Mutations in a nanobody against a bacterial DUF433 protein

A loop tryptophan was the most distinctive residue of the site on the target, a bacterial DUF433 domain-containing protein. Both the structures and the changes in binding described here were computed, not measured. Numbering is sequential along each chain.

Target: MDWKKYIHSDPEILMGKPVVKGTRLAVDFLVGLFAAGWTEQQVLDNYPSLTTESLRAVFAYVAECMRDESLFVVPA

Starting nanobody: QVQLQESGGGLVQPGGSLRLSCAASGSISSVNLMGWYRQTPGNQRELVATISSSGSANYADSLKGRFTISRENAENTVYLQMNSLKPEDTAIYYCKYTEARGDYLLLEYWGQGTQVTVSS

Initially, the binder's CDR1 loop lay against that tryptophan, Trp38. CDR2 hydrogen-bonded to the target's polar Gln42, Asp45 and Asn46, while CDR3 covered its largely nonpolar helical stretch from Phe29 to Ala36. All mutations were in the binder, and each variant was built from and compared with the best design so far.

(1) In the model, leucine 33 to tyrosine with serine 56 to tyrosine appeared to leave the binder far worse at binding. Binder Leu33 in CDR1 had rested against target Gly37 and Trp38, and Ser56 in CDR2 had hydrogen-bonded to target Gln42 and Asp45. The variant could not be placed reliably, perhaps because the rings crowded the interface.

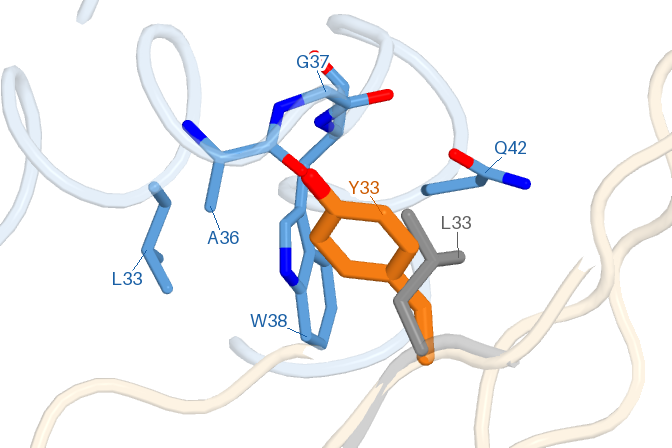
Leucine 33 to tyrosine, overlaid on the earlier pose near target Gly37 and Trp38, with the old side chain gray, the new orange and target residues blue. Only one of the repeated predictions is pictured each time, with dashes for its possible hydrogen bonds; only those that persist from model to model count as bonds in the text.

(2) The variant carrying serine 52 to aspartate and leucine 106 to tryptophan was a much weaker predicted binder. Binder Ser52 in CDR2 had hydrogen-bonded to target Asn46, and Leu106 in CDR3 had covered target Gly32, Ala35 and Ala36. No dependable arrangement emerged. Either a negative charge near target Asp45 or a bulky ring against the helix could have been responsible.

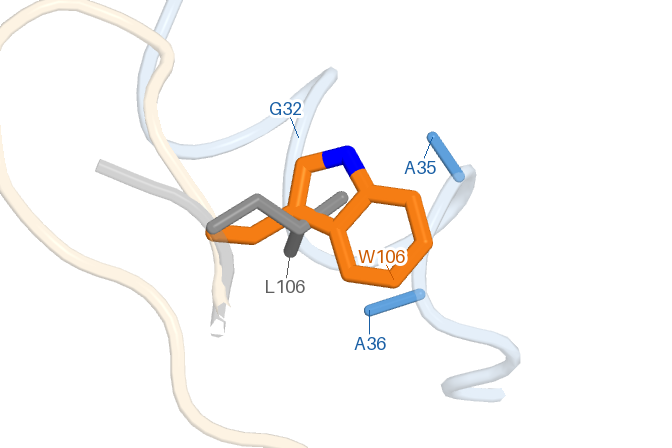
Leucine 106 to tryptophan, overlaid on the earlier pose near target Gly32, Ala35 and Ala36.

(3) For asparagine 32 to serine with threonine 98 to valine, the prediction in a word was better. Binder position 32 only grazed target Trp38 in either form. In CDR3, Val98 gave up threonine's hydrogen bond to the target Ala36 backbone but stayed against that residue, and binder Leu106 gained contact with target Phe29. A nonpolar side chain may have suited this patch, although the mutations were not separated. Both were carried forward.

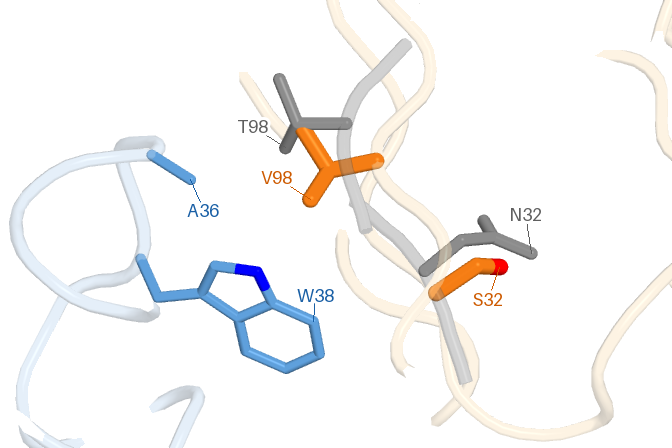
Threonine 98 to valine and asparagine 32 to serine, with target Ala36 and Trp38.

(4) With leucine 33 to isoleucine and serine 56 to threonine, predicted binding worsened sharply. Binder Ile33 kept target Trp38 but exchanged Gly37 for Gln42, while Thr56 retained serine's hydrogen bonds and reached target Gln41. Binder Glu108 lost contact with target Ala36. These modest shifts did not readily explain so large a decline.

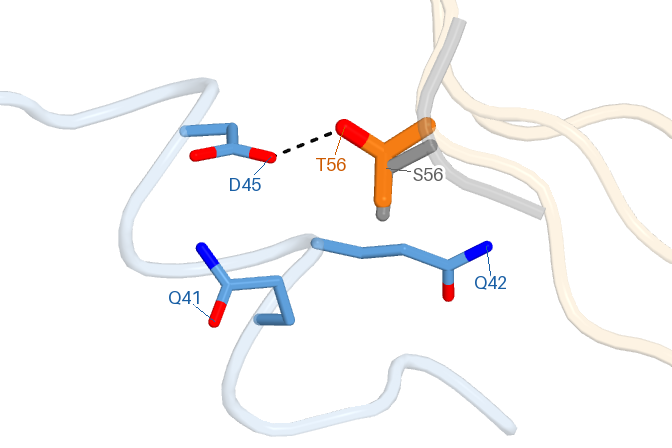
Serine 56 to threonine, with target Gln41, Gln42 and Asp45.

(5) Serine 54 to lysine with tyrosine 104 to serine moved predicted binding in neither direction. Binder Lys54 in CDR2 lay against target Asp45 and Asn46 without serine's hydrogen bonds to Asn46, so added contact may have offset their loss. Position 104 in CDR3 remained marginal to target Phe29. Neither mutation was kept.

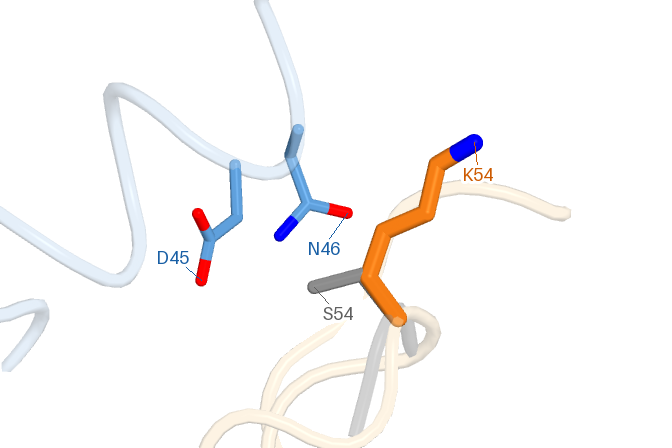
Serine 54 to lysine, with target Asp45 and Asn46.

(6) When leucine 33 to phenylalanine and serine 56 to glycine were introduced, binding was predicted to weaken greatly. The complex was too uncertain to assign contacts. Phenylalanine added bulk where leucine had met target Gly37 and Trp38, and glycine removed the hydroxyl that had bonded to target Asp45. Either could have unsettled the interface.

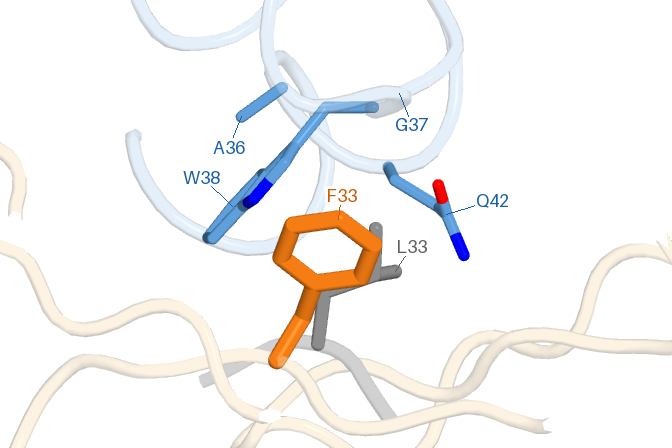
Leucine 33 to phenylalanine, with target Gly37, Trp38 and Gln42.

(7) In the model, valine 31 to threonine with aspartate 103 to tyrosine left the binder worse at binding. In CDR1, Thr31 kept target Trp38 but lost valine's contacts with Asn46 and Tyr47. In CDR3, Tyr103 lay against target Arg24 and Leu25, without aspartate's hydrogen bond to Tyr47. Releasing target Tyr47 from both loops was a plausible cause.

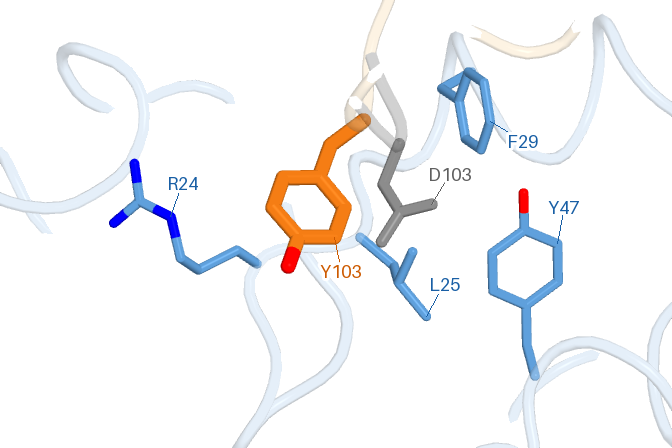
Aspartate 103 to tyrosine, with target Arg24, Leu25 and Tyr47.

(8) The variant with serine 52 to asparagine and leucine 106 to arginine was a far weaker predicted binder. No trustworthy placement was found. Asparagine enlarged a small residue bonded to target Asn46, and arginine brought charge to a position facing target Phe29, Gly32 and Leu33. Either may have fitted poorly.

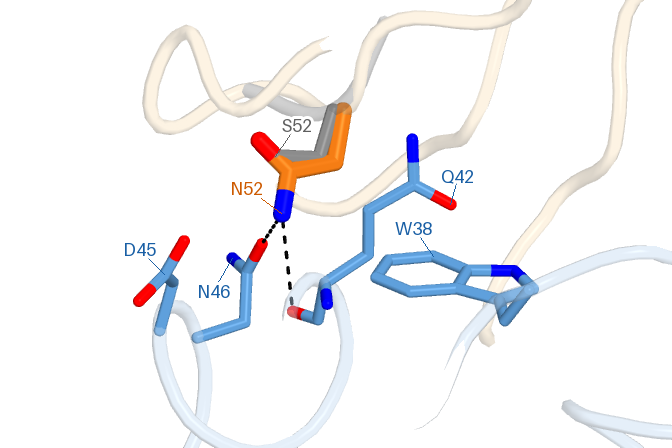
Serine 52 to asparagine, with target Trp38, Gln42, Asp45 and Asn46.

(9) The short verdict on serine 53 to arginine with aspartate 103 to tyrosine was much worse predicted binding. The original residues had hydrogen-bonded to target Asn46 and Tyr47, respectively, and the new contacts could not be determined. Because binder Tyr103 had allowed a defined complex in variant 7, the long arginine in CDR2 probably added to the disruption.

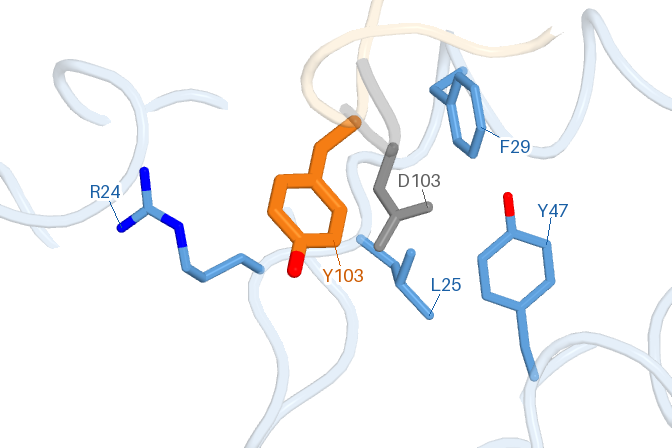
Aspartate 103 to tyrosine, with target Leu25, Phe29 and Tyr47.

(10) With serine 32 to asparagine and serine 52 to aspartate, predicted binding fell steeply. The model again gave no credible complex. Binder Asn32, at the fringe of target Trp38, had been tolerated in the starting design. The likelier cause was therefore Asp52, shared with variant 2, which replaced the hydroxyl beside target Gln42 and Asn46 with a carboxylate.

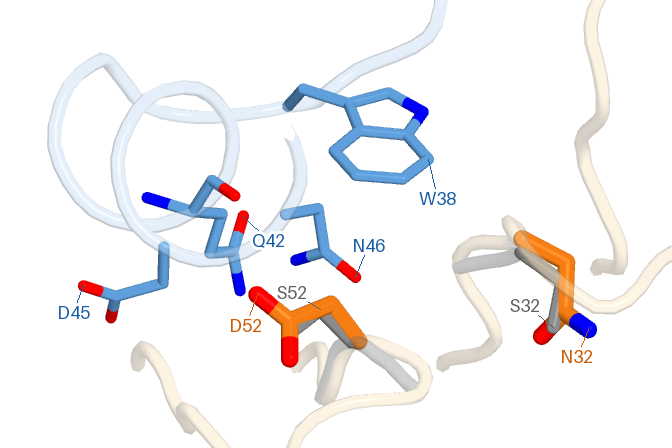
Serine 52 to aspartate and serine 32 to asparagine, overlaid on the earlier pose near target Trp38, Gln42 and Asn46.

(11) For alanine 57 to histidine with asparagine 58 to threonine, the direction of predicted binding was downward. Binder His57 in CDR2, like alanine, hardly reached target Gln42. Binder Asn58 had rested against target Thr39, which the shorter, branched Thr58 only brushed. That lost contact may have contributed.

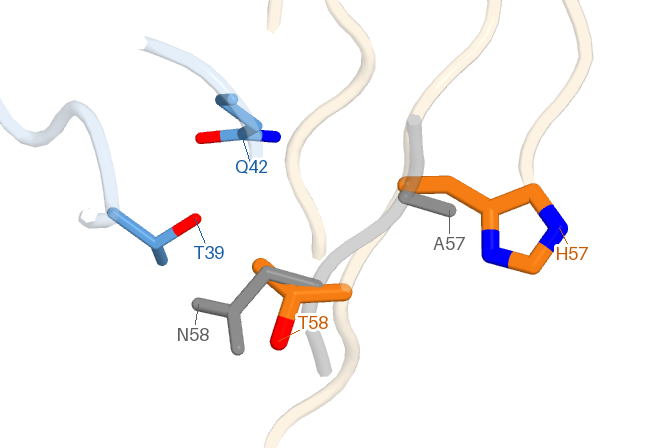
Asparagine 58 to threonine and alanine 57 to histidine, with target Thr39 and Gln42.

(12) When serine 56 to lysine and leucine 106 to isoleucine were introduced, binding was predicted to improve. Binder Lys56 lost the hydrogen bond to target Asp45 but kept the backbone bond to Gln42 and extended along Gln41, Gln42 and Asp45. Its positive charge may have complemented Asp45, although no salt bridge appeared. Binder Ile106 preserved leucine's contacts with target Phe29, Gly32 and Leu33. The pair was carried forward.

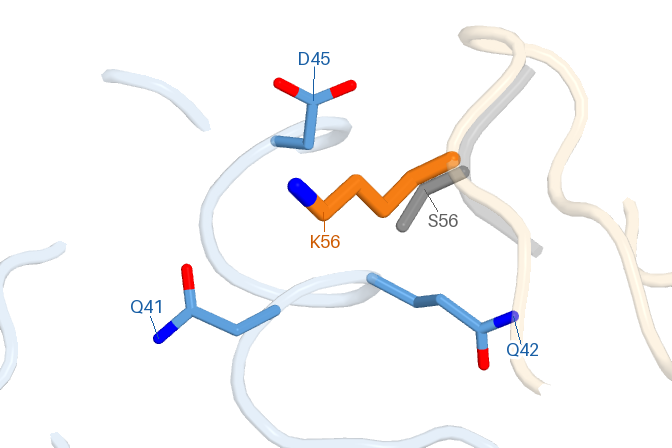
Serine 56 to lysine, with target Gln41, Gln42 and Asp45.

(13) In the model, serine 53 to alanine with serine 54 to glycine appeared to make binding worse. Both serines had hydrogen-bonded to target Asn46, and binder Ser54 also to Asp45. Ala53 scarcely reached the target, and Gly54 made no lasting contact. Binder Leu33 gained target Gln42, while Ser52 left Trp38. Stripping hydroxyls from this polar patch was the likely cost.

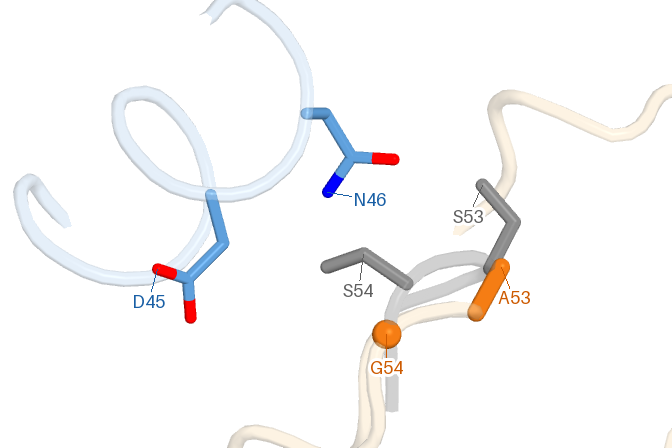
Serine 54 to glycine and serine 53 to alanine, with target Asp45 and Asn46.

(14) The variant with lysine 56 to asparagine and aspartate 103 to glutamate was an about equally effective predicted binder. Binder Asn56 kept target Gln41 and Gln42 and hydrogen-bonded to Asp45, suggesting that a positive charge was not essential. Binder Glu103 reached target Leu25, whereas aspartate in the preceding model had only skimmed Phe29. Neither mutation was retained.

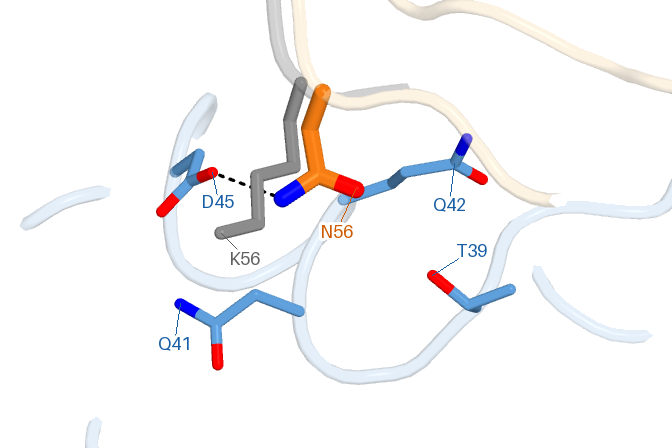
Lysine 56 to asparagine, with target Gln41, Gln42 and Asp45.

(15) Put briefly, valine 31 to proline with tyrosine 104 to arginine was predicted to be better. Binder Pro31 lay against target Tyr47, whereas valine had met Trp38. Binder Arg104 reached target Leu14, whereas tyrosine had made little contact. Proline may have stiffened CDR1 while arginine's long side chain extended the interface, but their contributions were not separated. Both were carried forward.

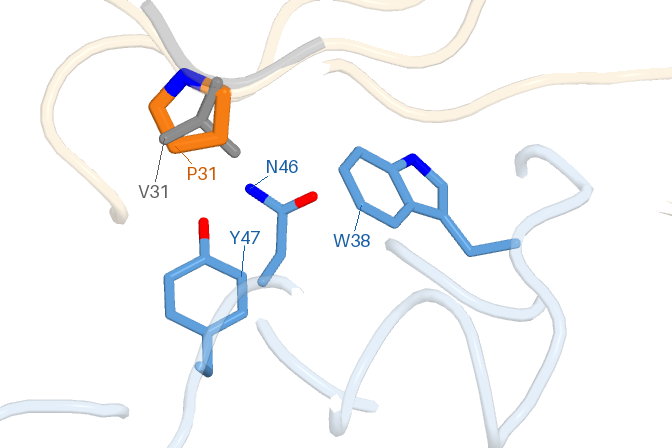
Valine 31 to proline, with target Trp38, Asn46 and Tyr47.

(16) With aspartate 103 to tyrosine and arginine 104 to tyrosine, predicted binding worsened. Binder Tyr103 kept target Leu25 but lost Phe29 and the hydrogen bond to Tyr47, and Tyr104 no longer reached target Leu14. Binder Ser54 and Lys56 also loosened their hold on target Asp45. The rings apparently could not replace what the charged residues had provided.

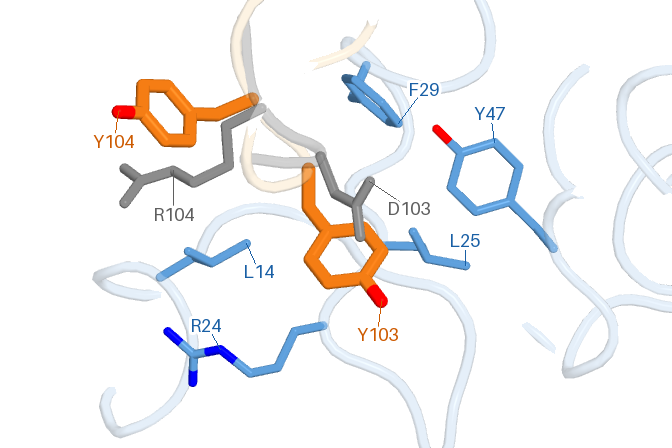
Aspartate 103 to tyrosine and arginine 104 to tyrosine, with target Leu14, Leu25, Phe29 and Tyr47.

(17) Lysine 56 to serine with isoleucine 106 to leucine sent predicted binding downward. Binder Ser56 regained its hydrogen bond to target Asp45 but lost Gln41, and binder Ser54 stopped bonding to Asp45. Position 106 kept the same contacts. This reversal supported the pair from variant 12 without showing which member mattered more.

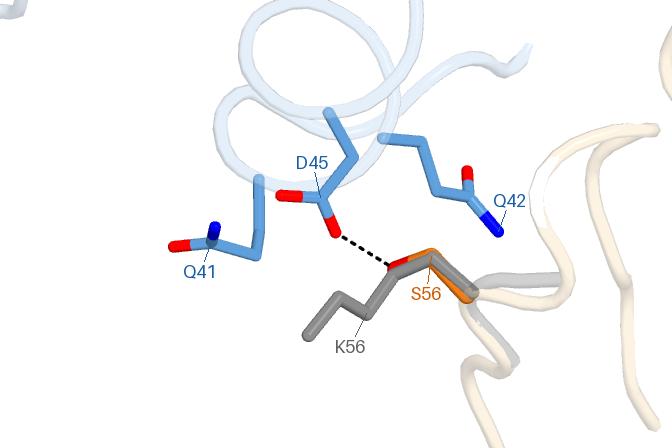
Lysine 56 to serine, with target Gln41, Gln42 and Asp45.

(18) When serine 53 to alanine and asparagine 58 to methionine were introduced, binding was predicted to weaken. Binder Met58 maintained contact with target Thr39. Ala53, however, lost the hydrogen bond to target Asn46, and binder Ser52 let go of both Gln42 and Asn46. As in variant 13, this suggested that the CDR2 serines supported one another.

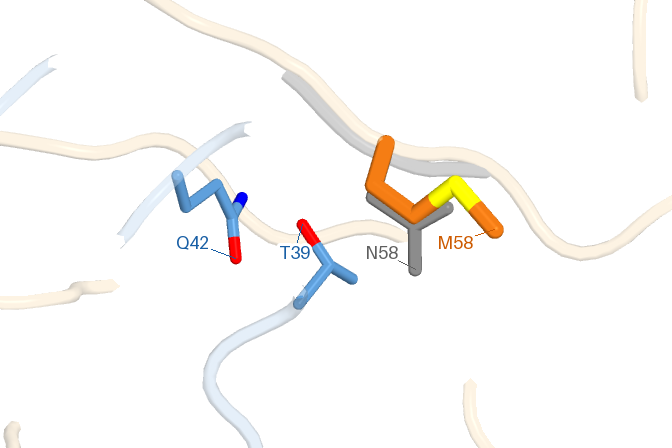
Asparagine 58 to methionine, with target Thr39 and Gln42.

Variant 15 was the best design overall, with a confidently modelled interface and far better predicted binding than the start. It carried Pro31, Ser32, Lys56, Val98, Arg104 and Ile106.

Final nanobody: QVQLQESGGGLVQPGGSLRLSCAASGSISSPSLMGWYRQTPGNQRELVATISSSGKANYADSLKGRFTISRENAENTVYLQMNSLKPEDTAIYYCKYVEARGDRLILEYWGQGTQVTVSS

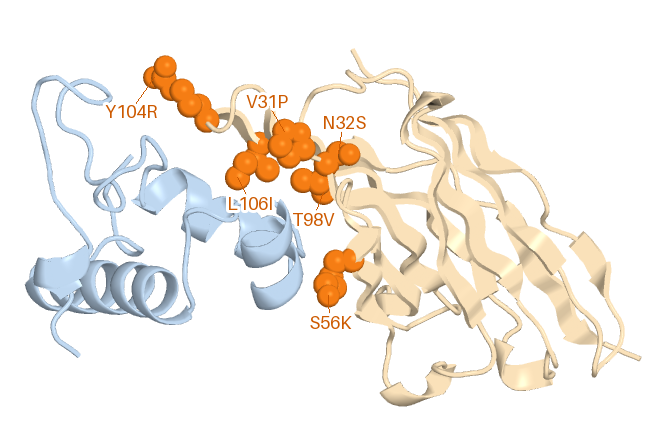
The final complex, with the target pale blue, the binder pale orange and side chains differing from the start as orange spheres.

Because mutations came in pairs, preferences at single positions remained inferences. Against target Gln42, Asp45 and Asn46, the predictions favored small hydrogen-bonding residues at binder positions 50, 52 and 53, serine or possibly lysine at 54, and lysine or asparagine at 56. They favored Asn58 beside target Thr39 and binder Leu33 against target Gly37 and Trp38. Along the target helix from Phe29 to Ala36, they favored the binder's nonpolar Val98, Ala100 and Ile106. Around target Leu14, Leu25 and Tyr47, they favored binder Pro31, an acidic residue at 103 and Arg104. The changes to avoid were those seen only in variants with weaker predicted binding, chiefly replacing binder Leu33, Ser52, Ser53 or Asn58, or placing tyrosine at 103 or tryptophan or arginine at 106.